The target is a DUF1330 domain-containing protein from Bacteroidota.

Target sequence: MVTITQFVYVKPGKEEIFQQFESLVLPLIPQYNGKLLLRLRTGPEQLIEGDLEAPYEVHLVSFESEADLAAYMADQTREQNLYLKEESILKVMTVRQP

Starting nanobody (both chains are numbered sequentially): QVQLQESGGGLEQAGDSLRLSCAASGLTFSDYDMGWFRQAPGKEREFVAYINSDGSSAYYTNSVKGRFTISRDNAKNTVYLQMNSLKPEDTAVYYCARFDFSTTITETNGDIYWGQGTQVTVSS

Predicted complex (target, then binder):
Amino acid sequence: MVTITQFVYVKPGKEEIFQQFESLVLPLIPQYNGKLLLRLRTGPEQLIEGDLEAPYEVHLVSFESEADLAAYMADQTREQNLYLKEESILKVMTVRQP
Amino acid sequence: QVQLQESGGGLEQAGDSLRLSCAASGLTFSDYDMGWFRQAPGKEREFVAYINSDGSSAYYTNSVKGRFTISRDNAKNTVYLQMNSLKPEDTAVYYCARFDFSTTITETNGDIYWGQGTQVTVSS
């Protein structure tokens, strides 16, 4: 089992484009033996302390194997819509559990 | 800018062996998991093999288990695919892949960076 935590930062004014990307690609996760365990919206008011800015969203996703994760990331529908991610994402911090 | 360049493809006979290489530049290679995919004519790109960043774990699609071995040399920024007991069904363009995630908190920008591909053709 592989678990991914993503901290997503969205470009100001591009939140709807980001949501469009998410609506197309997150439903694909179960087709690759994955589960979206948590999708949390945050913002500056939720940041209590720390040196990092509050992300726009936090995602926790699991897959049964690295092969499943790799296949999801290479899904043709996902690849065709990556331009929406590139237009909307300021940055992402993606952490894979050891 | 991340660049991946595959080499070692060619024409082989069924049962032969072939070793593919993928040289990476413009990145901290040892921080990233790597993999190989392949695309046969008229088919979608499919997963072949995956290796974690320090080389301690590898994963394979079922059709290549026991025949293919992925490895990496972090000192040379290179990932390899050793392909033994080749079959005509292995005919495809083989793509090197870098997975844009880490076991530490670091900025990532993409999901997969792809190489240009190298052709492997296996005749019976």

All structures and effects on binding described here are computational predictions, not measurements.

## Candidate 1

What happens when the starting binder takes F101V and T108E, both in CDR3?

Result: Predicted affinity decreases. Binder Phe101 originally lies against target Leu69, Met73, Thr94 and Arg96, while binder Thr108 hydrogen-bonds to target Val92 and Thr94. Valine has less reach than phenylalanine, and glutamate adds a charge beside a target strand. Either could be responsible, but the new complex is too uncertain to interpret.

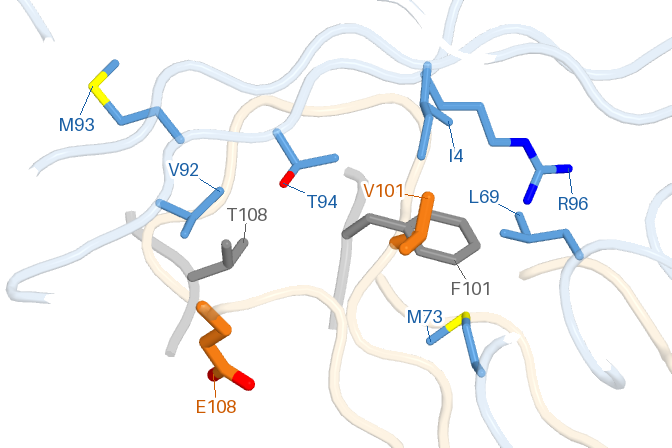
F101V and T108E near target Leu69, Met73, Val92 and Thr94, with old side chains gray, new ones orange and target residues blue. Only one of the repeated predictions is pictured each time, with dashes for its possible hydrogen bonds; the text counts only contacts that most of the models share.

## Candidate 2

How does the starting binder respond to Y50E in CDR2 and D111S in CDR3?

Result: The pair is strongly disfavored by the calculation. No reliable binding geometry emerges, but the old contacts suggest reasons. Binder Tyr50 rests on target Glu66, which could repel a glutamate. Binder Asp111 forms salt bridges with target Arg78 and Lys85, which neutral serine cannot do.

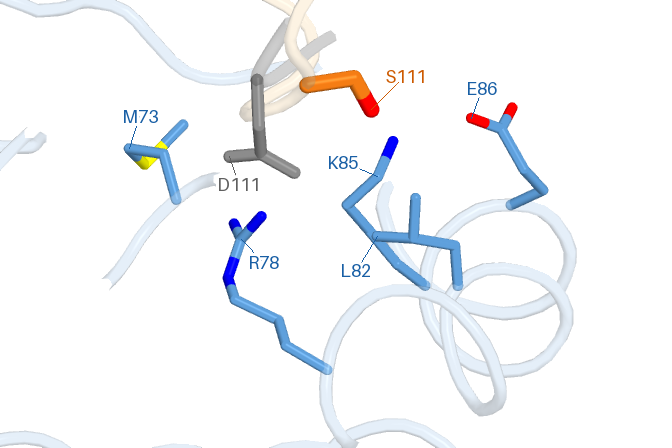
D111S with target Arg78, Leu82 and Lys85.

## Candidate 3

What do D100W and I105V do in CDR3?

Result: They are predicted to impair binding. Binder Asp100 only grazes target Thr94, whereas tryptophan leans on target Met73 and Thr94. Meanwhile, shortening binder Ile105 to valine loosens its contact with target Met93. Hydrogen bonds from binder Ser102 to target Arg96 and binder Thr108 to target Thr94 also disappear, suggesting a less well seated loop.

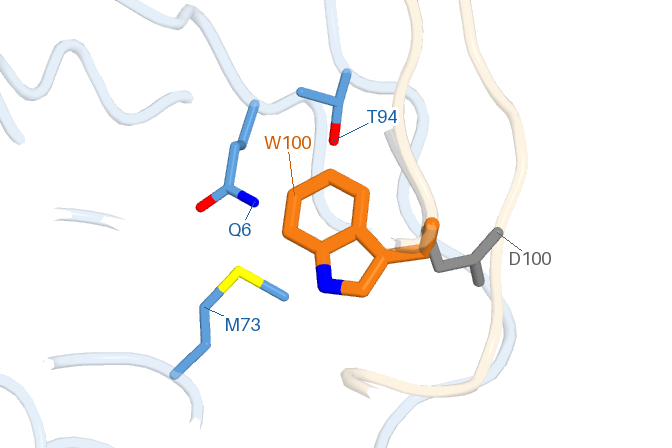
D100W with target Gln6, Met73 and Thr94.

## Candidate 4

How does CDR3 take the more conservative substitutions D100N and S102T?

Result: They are expected to reduce affinity. Binder Asp100 has little contact to lose, but Ser102 pairs its backbone with target Thr94 and Arg96. A branched threonine might disturb that pairing, or losing the aspartate's charge might alter the loop. The complex cannot be modelled with confidence, so both ideas remain speculative.

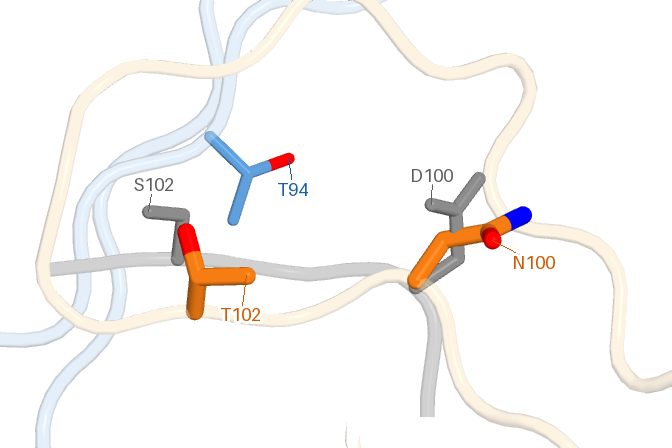
S102T and D100N with target Thr94.

## Candidate 5

What is the effect of T104E and I105L, neighbors in CDR3?

Result: Predicted affinity increases, and this becomes the best design so far. Binder Ile105 rests on target Met93, while leucine spreads across target Phe7, Met93, Thr94 and Val95. Its different branching may suit this largely nonpolar strand surface. Binder Glu104, like the threonine before it, only skims target Thr94 and Val95, though it may still contribute. The salt bridge from binder Asp33 to target Arg96 is lost.

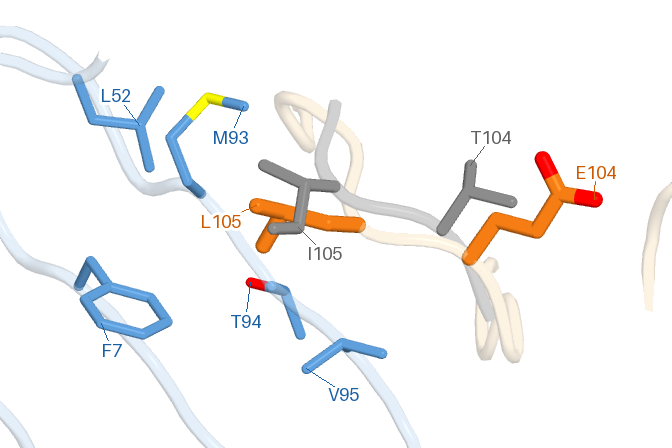
I105L and T104E with target Phe7, Met93, Thr94 and Val95.

## Candidate 6

With Glu104 and Leu105 carried forward, what follows from Y50H in CDR2 and E107Q in CDR3?

Result: The combination is computed to be highly unfavorable. Binder Tyr50 covers target Glu66, Ala67 and Ala70, but the smaller histidine reaches only Glu66. Binder Gln107 keeps the glutamate's contacts with target Lys91 and Met93, without a negative charge to complement the lysine. Reduced helix coverage and weaker attraction are both plausible causes.

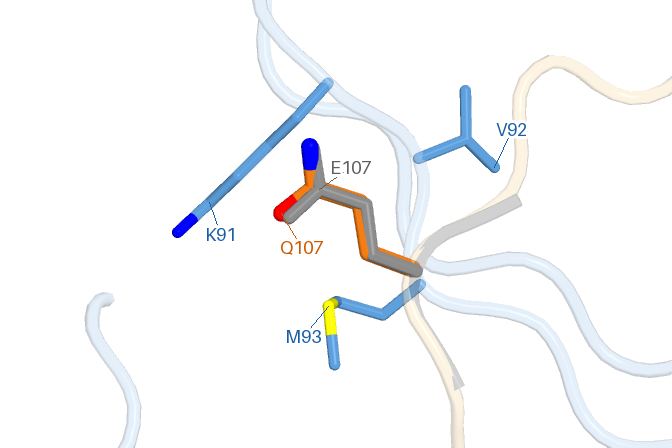
E107Q with target Lys91, Val92 and Met93.

## Candidate 7

What comes of replacing both CDR3 phenylalanines, through F99L and F101H?

Result: Predicted affinity decreases sharply. Binder Phe99 contacts target Ala70 and Met73, and binder Phe101 contacts these and target Leu69. This nonpolar helix face probably suits broad hydrophobic rings better than a smaller leucine and a polar histidine. The calculation offers no dependable arrangement against which to check that explanation.

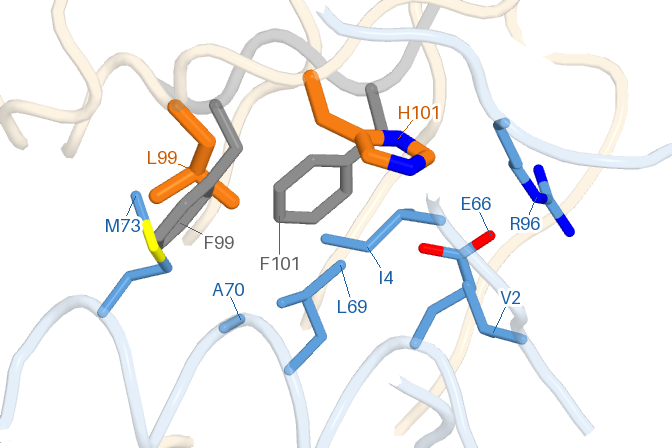
F101H and F99L with target Leu69, Ala70, Met73 and Arg96.

## Candidate 8

How does the binder fare with T106V and T108G in CDR3?

Result: Both are carried forward, as the pair is predicted to improve binding. Backbone hydrogen bonds persist from binder position 106 to target Thr94 and from binder position 108 to target Val92. Glycine gives up the threonine side chain's bond to target Thr94, while binder Asp33 regains target Arg96. The strand pairing apparently needs neither hydroxyl, although the source of the gain is unclear.

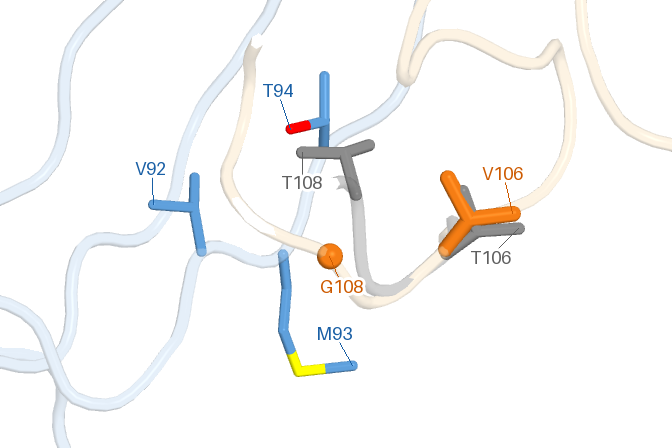
T106V and T108G with target Val92, Met93 and Thr94.

## Candidate 9

What happens with Y50N in CDR2 and G110S in CDR3?

Result: These substitutions are expected to reduce affinity greatly. Binder Asn50 hydrogen-bonds to target Glu66, but the tyrosine ring's packing is gone, as is binder Tyr59's bond to that glutamate. Binder Gly110 bonds through its backbone to target Gln6 and Lys85, whereas serine bonds to target Gln6 and Arg78. Binder Glu107 also loses a salt bridge with target Lys91. The new polar contacts seem a poor exchange.

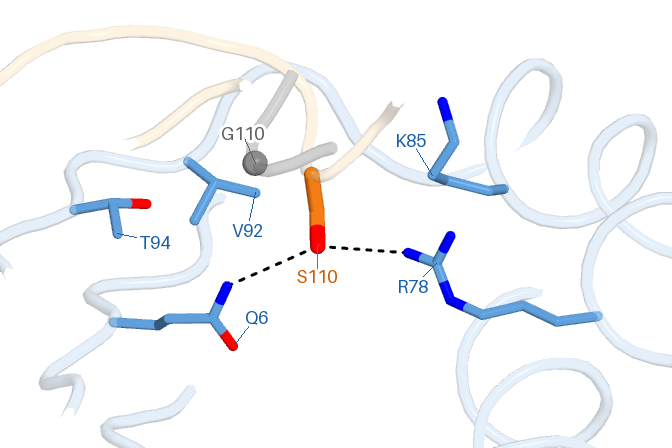
G110S with target Gln6, Arg78 and Lys85.

## Candidate 10

What do N52L in CDR2 and I112P in CDR3 change?

Result: The calculation favors them, making this the best design so far. Binder Asn52 scarcely meets target Arg96, while leucine settles against target Glu66. Binder Pro112 keeps isoleucine's contact with target Met73, adds target Ala74 and may stiffen the loop. Binder framework residue Arg45 gains a backbone hydrogen bond to target Gln76 and a salt bridge with target Glu79. Either substitution could drive the gain.

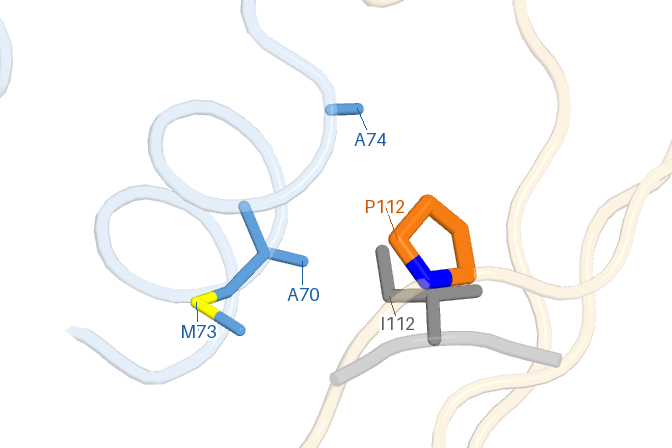
I112P with target Ala70, Met73 and Ala74.

## Candidate 11

What does E104V do alone in CDR3?

Result: It is computed to be unfavorable. Glutamate and valine both make only glancing contact with target Thr94 and Val95, so local packing does not explain the difference. Farther away, binder Arg45 loses its hydrogen bond to target Gln76. A charged side chain may simply suit this peripheral position better than a hydrophobic one.

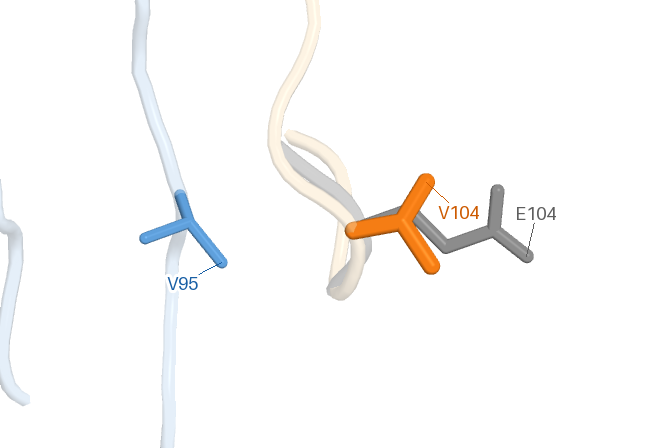
E104V with target Val95.

## Candidate 12

How do V106T and P112M in CDR3 compare with the best design so far?

Result: Predicted affinity decreases. Binder Thr106 retains the backbone pairing with target Thr94 and adds a side-chain hydrogen bond to it. Binder Met112 touches target Met73 and Ala74, just as proline does. However, binder Arg45 lets go of target Gln76 and Glu79, so proline's rigidity may help position the framework against the helix.

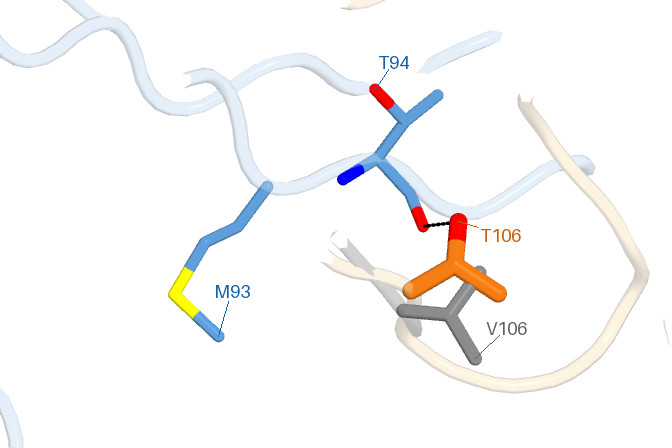
V106T with target Met93 and Thr94.

## Candidate 13

What is the effect of reversing a CDR1 charge with D33K?

Result: The reversal is predicted to impair binding. Binder Asp33 forms a salt bridge with target Arg96. Lysine pairs with target Glu66 instead, but brings its positive charge close to that arginine. Binder Leu52 also loses its contact with target Glu66, and binder Tyr59 its hydrogen bond there. Repulsion and disturbed neighbors probably outweigh the new bridge.

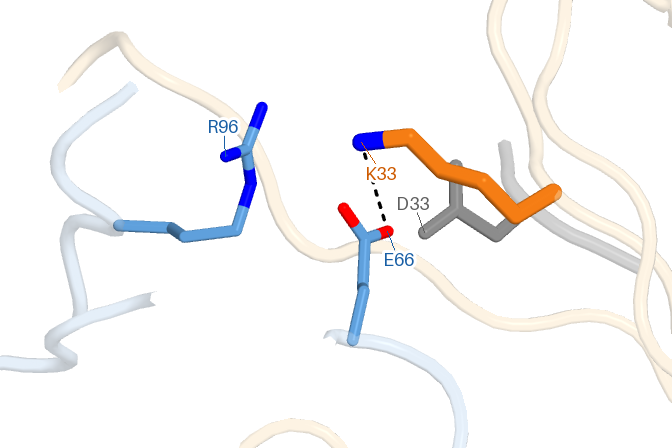
D33K with target Glu66 and Arg96.

## Candidate 14

What follows from Y59W in CDR2 together with F101I in CDR3?

Result: The pair is disfavored by the calculation. Binder Trp59 stays against target Glu66 and Ala67, but loses tyrosine's hydrogen bond to Glu66 and its contact with target Ser65. Binder Ile101 keeps target Leu69 and Arg96 within reach, but not target Ile4 or Met73, and the backbone bond to Arg96 goes too. Both original rings appear to fit more fully.

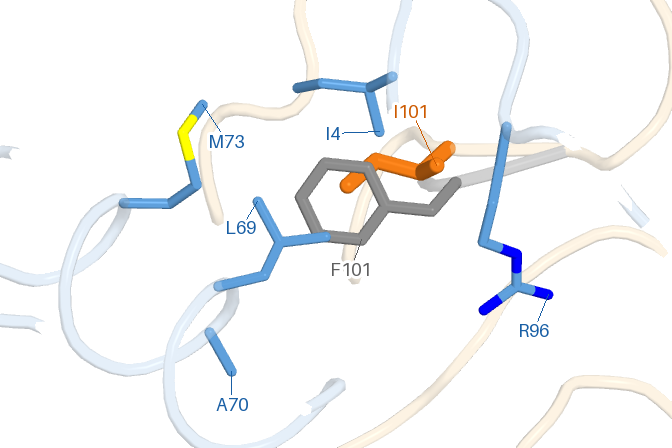
F101I with target Ile4, Leu69, Met73 and Arg96.

## Candidate 15

How does the interface respond to L52Y in CDR2 and F99V in CDR3?

Result: A large drop in affinity is predicted. Binder Tyr52 keeps leucine's contact with target Glu66, adds a hydrogen bond to it and reaches target Arg96. Binder Val99 touches target Met73 rather than Ala70, where phenylalanine sits. Binder Tyr50 also leaves target Ala67 and Ala70, suggesting that the redistributed bulk spoils the fit against the helix.

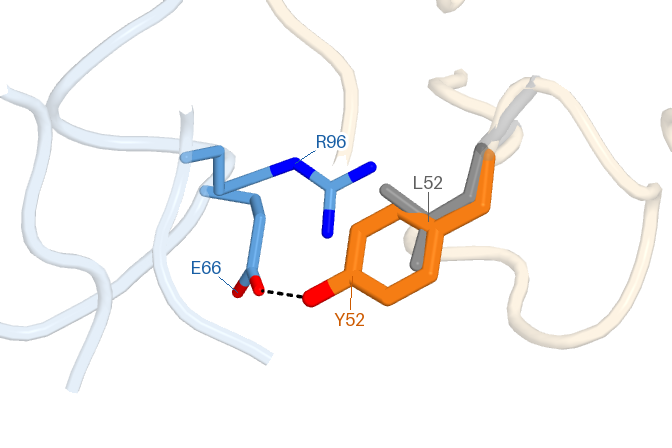
L52Y with target Glu66 and Arg96, the old binder overlaid on the new pose.

## Candidate 16

What do T103N and N109D bring to CDR3?

Result: They are expected to enhance affinity and join the best design so far. Binder Asp109 preserves asparagine's backbone bond to target Gln6 and its contacts with target Lys85 and Val92, while adding a salt bridge to Lys85. Binder position 103 brushes target Val95 and Arg96 both before and after. Charge pairing is a possible explanation, but this candidate does not isolate it.

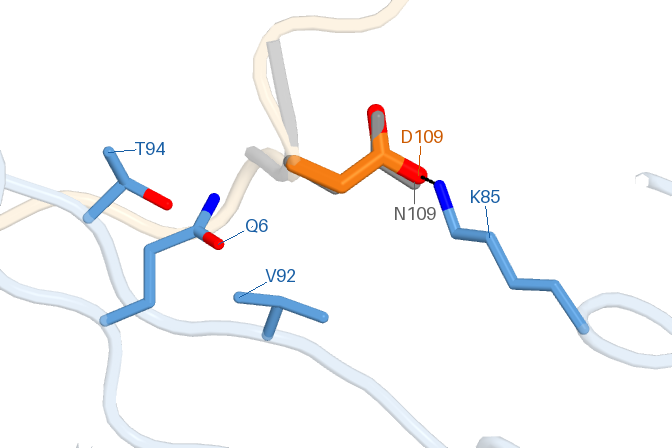
N109D with target Gln6, Lys85 and Val92.

## Candidate 17

What happens when V106T and D109N restore the starting residues at these CDR3 positions?

Result: Predicted affinity is essentially unchanged, and the design keeps Val106 and Asp109. Binder Thr106 maintains the backbone pairing with target Thr94. Binder Asn109 loses the salt bridge to target Lys85 but retains its other contacts. Unless the substitutions offset each other, neither the valine nor that bridge matters much, which cautions against crediting Asp109 for the previous gain.

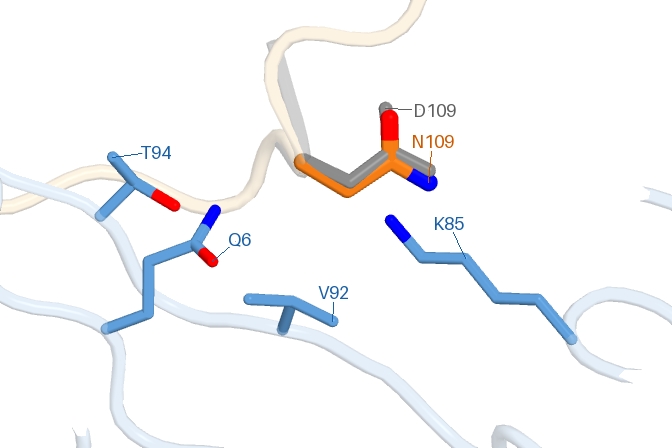
D109N with target Gln6, Lys85 and Val92.

## Candidate 18

What does D100H do on its own in CDR3?

Result: It is computed to be favorable and is carried forward. Neither aspartate nor histidine makes lasting contact with the target, and binder Phe47 even loses touch with target Ala71, so the contacts do not explain the gain. An effect within the loop is possible. Tryptophan and asparagine here were tried only alongside other substitutions, leaving no general rule.

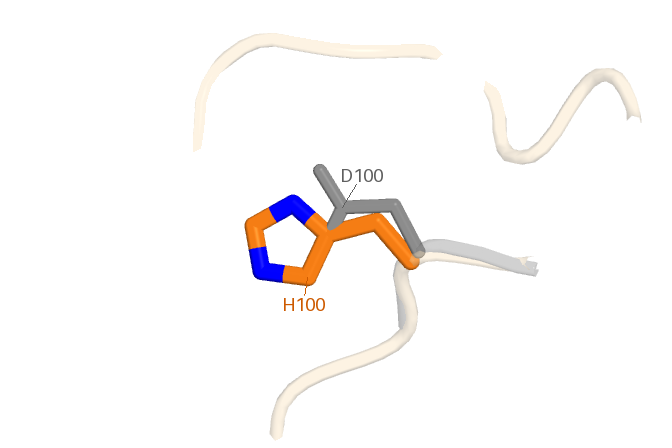
D100H, with no target residue near enough to be drawn.

## Candidate 19

What is the effect of adding a long side chain to CDR3 with G110M?

Result: The substitution is expected to reduce affinity. Binder Gly110 hardly meets target Met73, whereas methionine reaches target Ile4, Leu69, Met73 and Thr94. However, binder Phe101 loses target Ile4, binder Asp33 loses its salt bridge to target Arg96, and binder Tyr59 no longer rests on target Glu66. Methionine may compete for space that Phe101 already uses, or the loop may need glycine's flexibility.

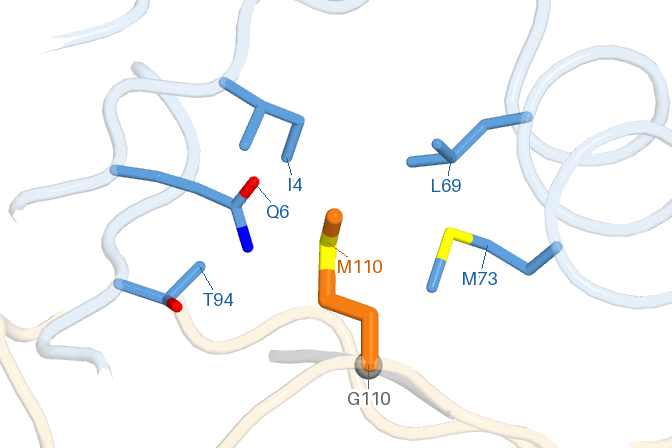
G110M with target Ile4, Leu69, Met73 and Thr94.

## What the predictions favor

Candidate 18 is the best design overall, with a confidently modelled interface and much higher predicted affinity than the start. It carries N52L, D100H, T103N, T104E, I105L, T106V, T108G, N109D and I112P.

Final sequence: QVQLQESGGGLEQAGDSLRLSCAASGLTFSDYDMGWFRQAPGKEREFVAYILSDGSSAYYTNSVKGRFTISRDNAKNTVYLQMNSLKPEDTAVYYCARFHFSNELVEGDGDPYWGQGTQVTVSS

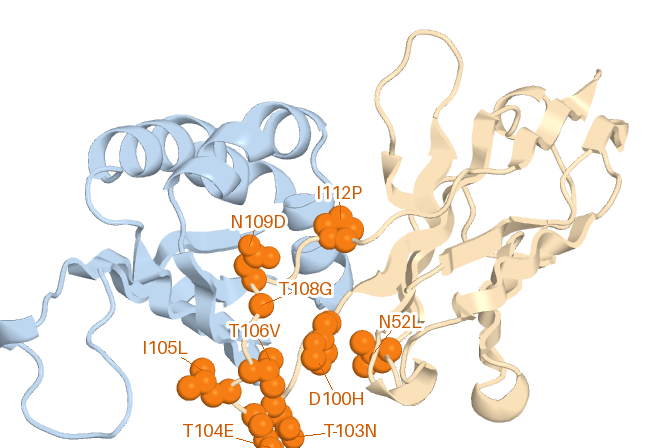
The whole final complex, with the target pale blue, the binder pale orange and side chains that differ from the start as orange spheres.

The predictions favor aromatic coverage of the target helix from Glu66 to Ala74, supplied by binder Tyr50, Tyr59, Phe99 and Phe101 and supported by Leu52, Pro112 and the framework's Phe37, Phe47 and Trp114. Every candidate replacing one of those CDR aromatics is disfavored, although each also carries a second substitution.

Along the target strand from Lys91 to Arg96, they favor backbone pairing through binder Ser102, Val106 and Gly108, with a hydrophobic leucine at binder position 105 against target Phe7, Met93 and Val95. Charges are complementary around these surfaces: binder Asp33 meets target Arg96, binder Asp111 meets target Arg78 and Lys85, and binder Arg45 meets target Glu79. The bridge from binder Asp109 appears optional.

Single substitutions favor histidine over aspartate at binder position 100, and argue against lysine at 33, valine at 104 and methionine at 110. More broadly, the predictions favor preserving the fit of the whole interface and avoiding added bulk or hydrogen bonds that come at the expense of established contacts.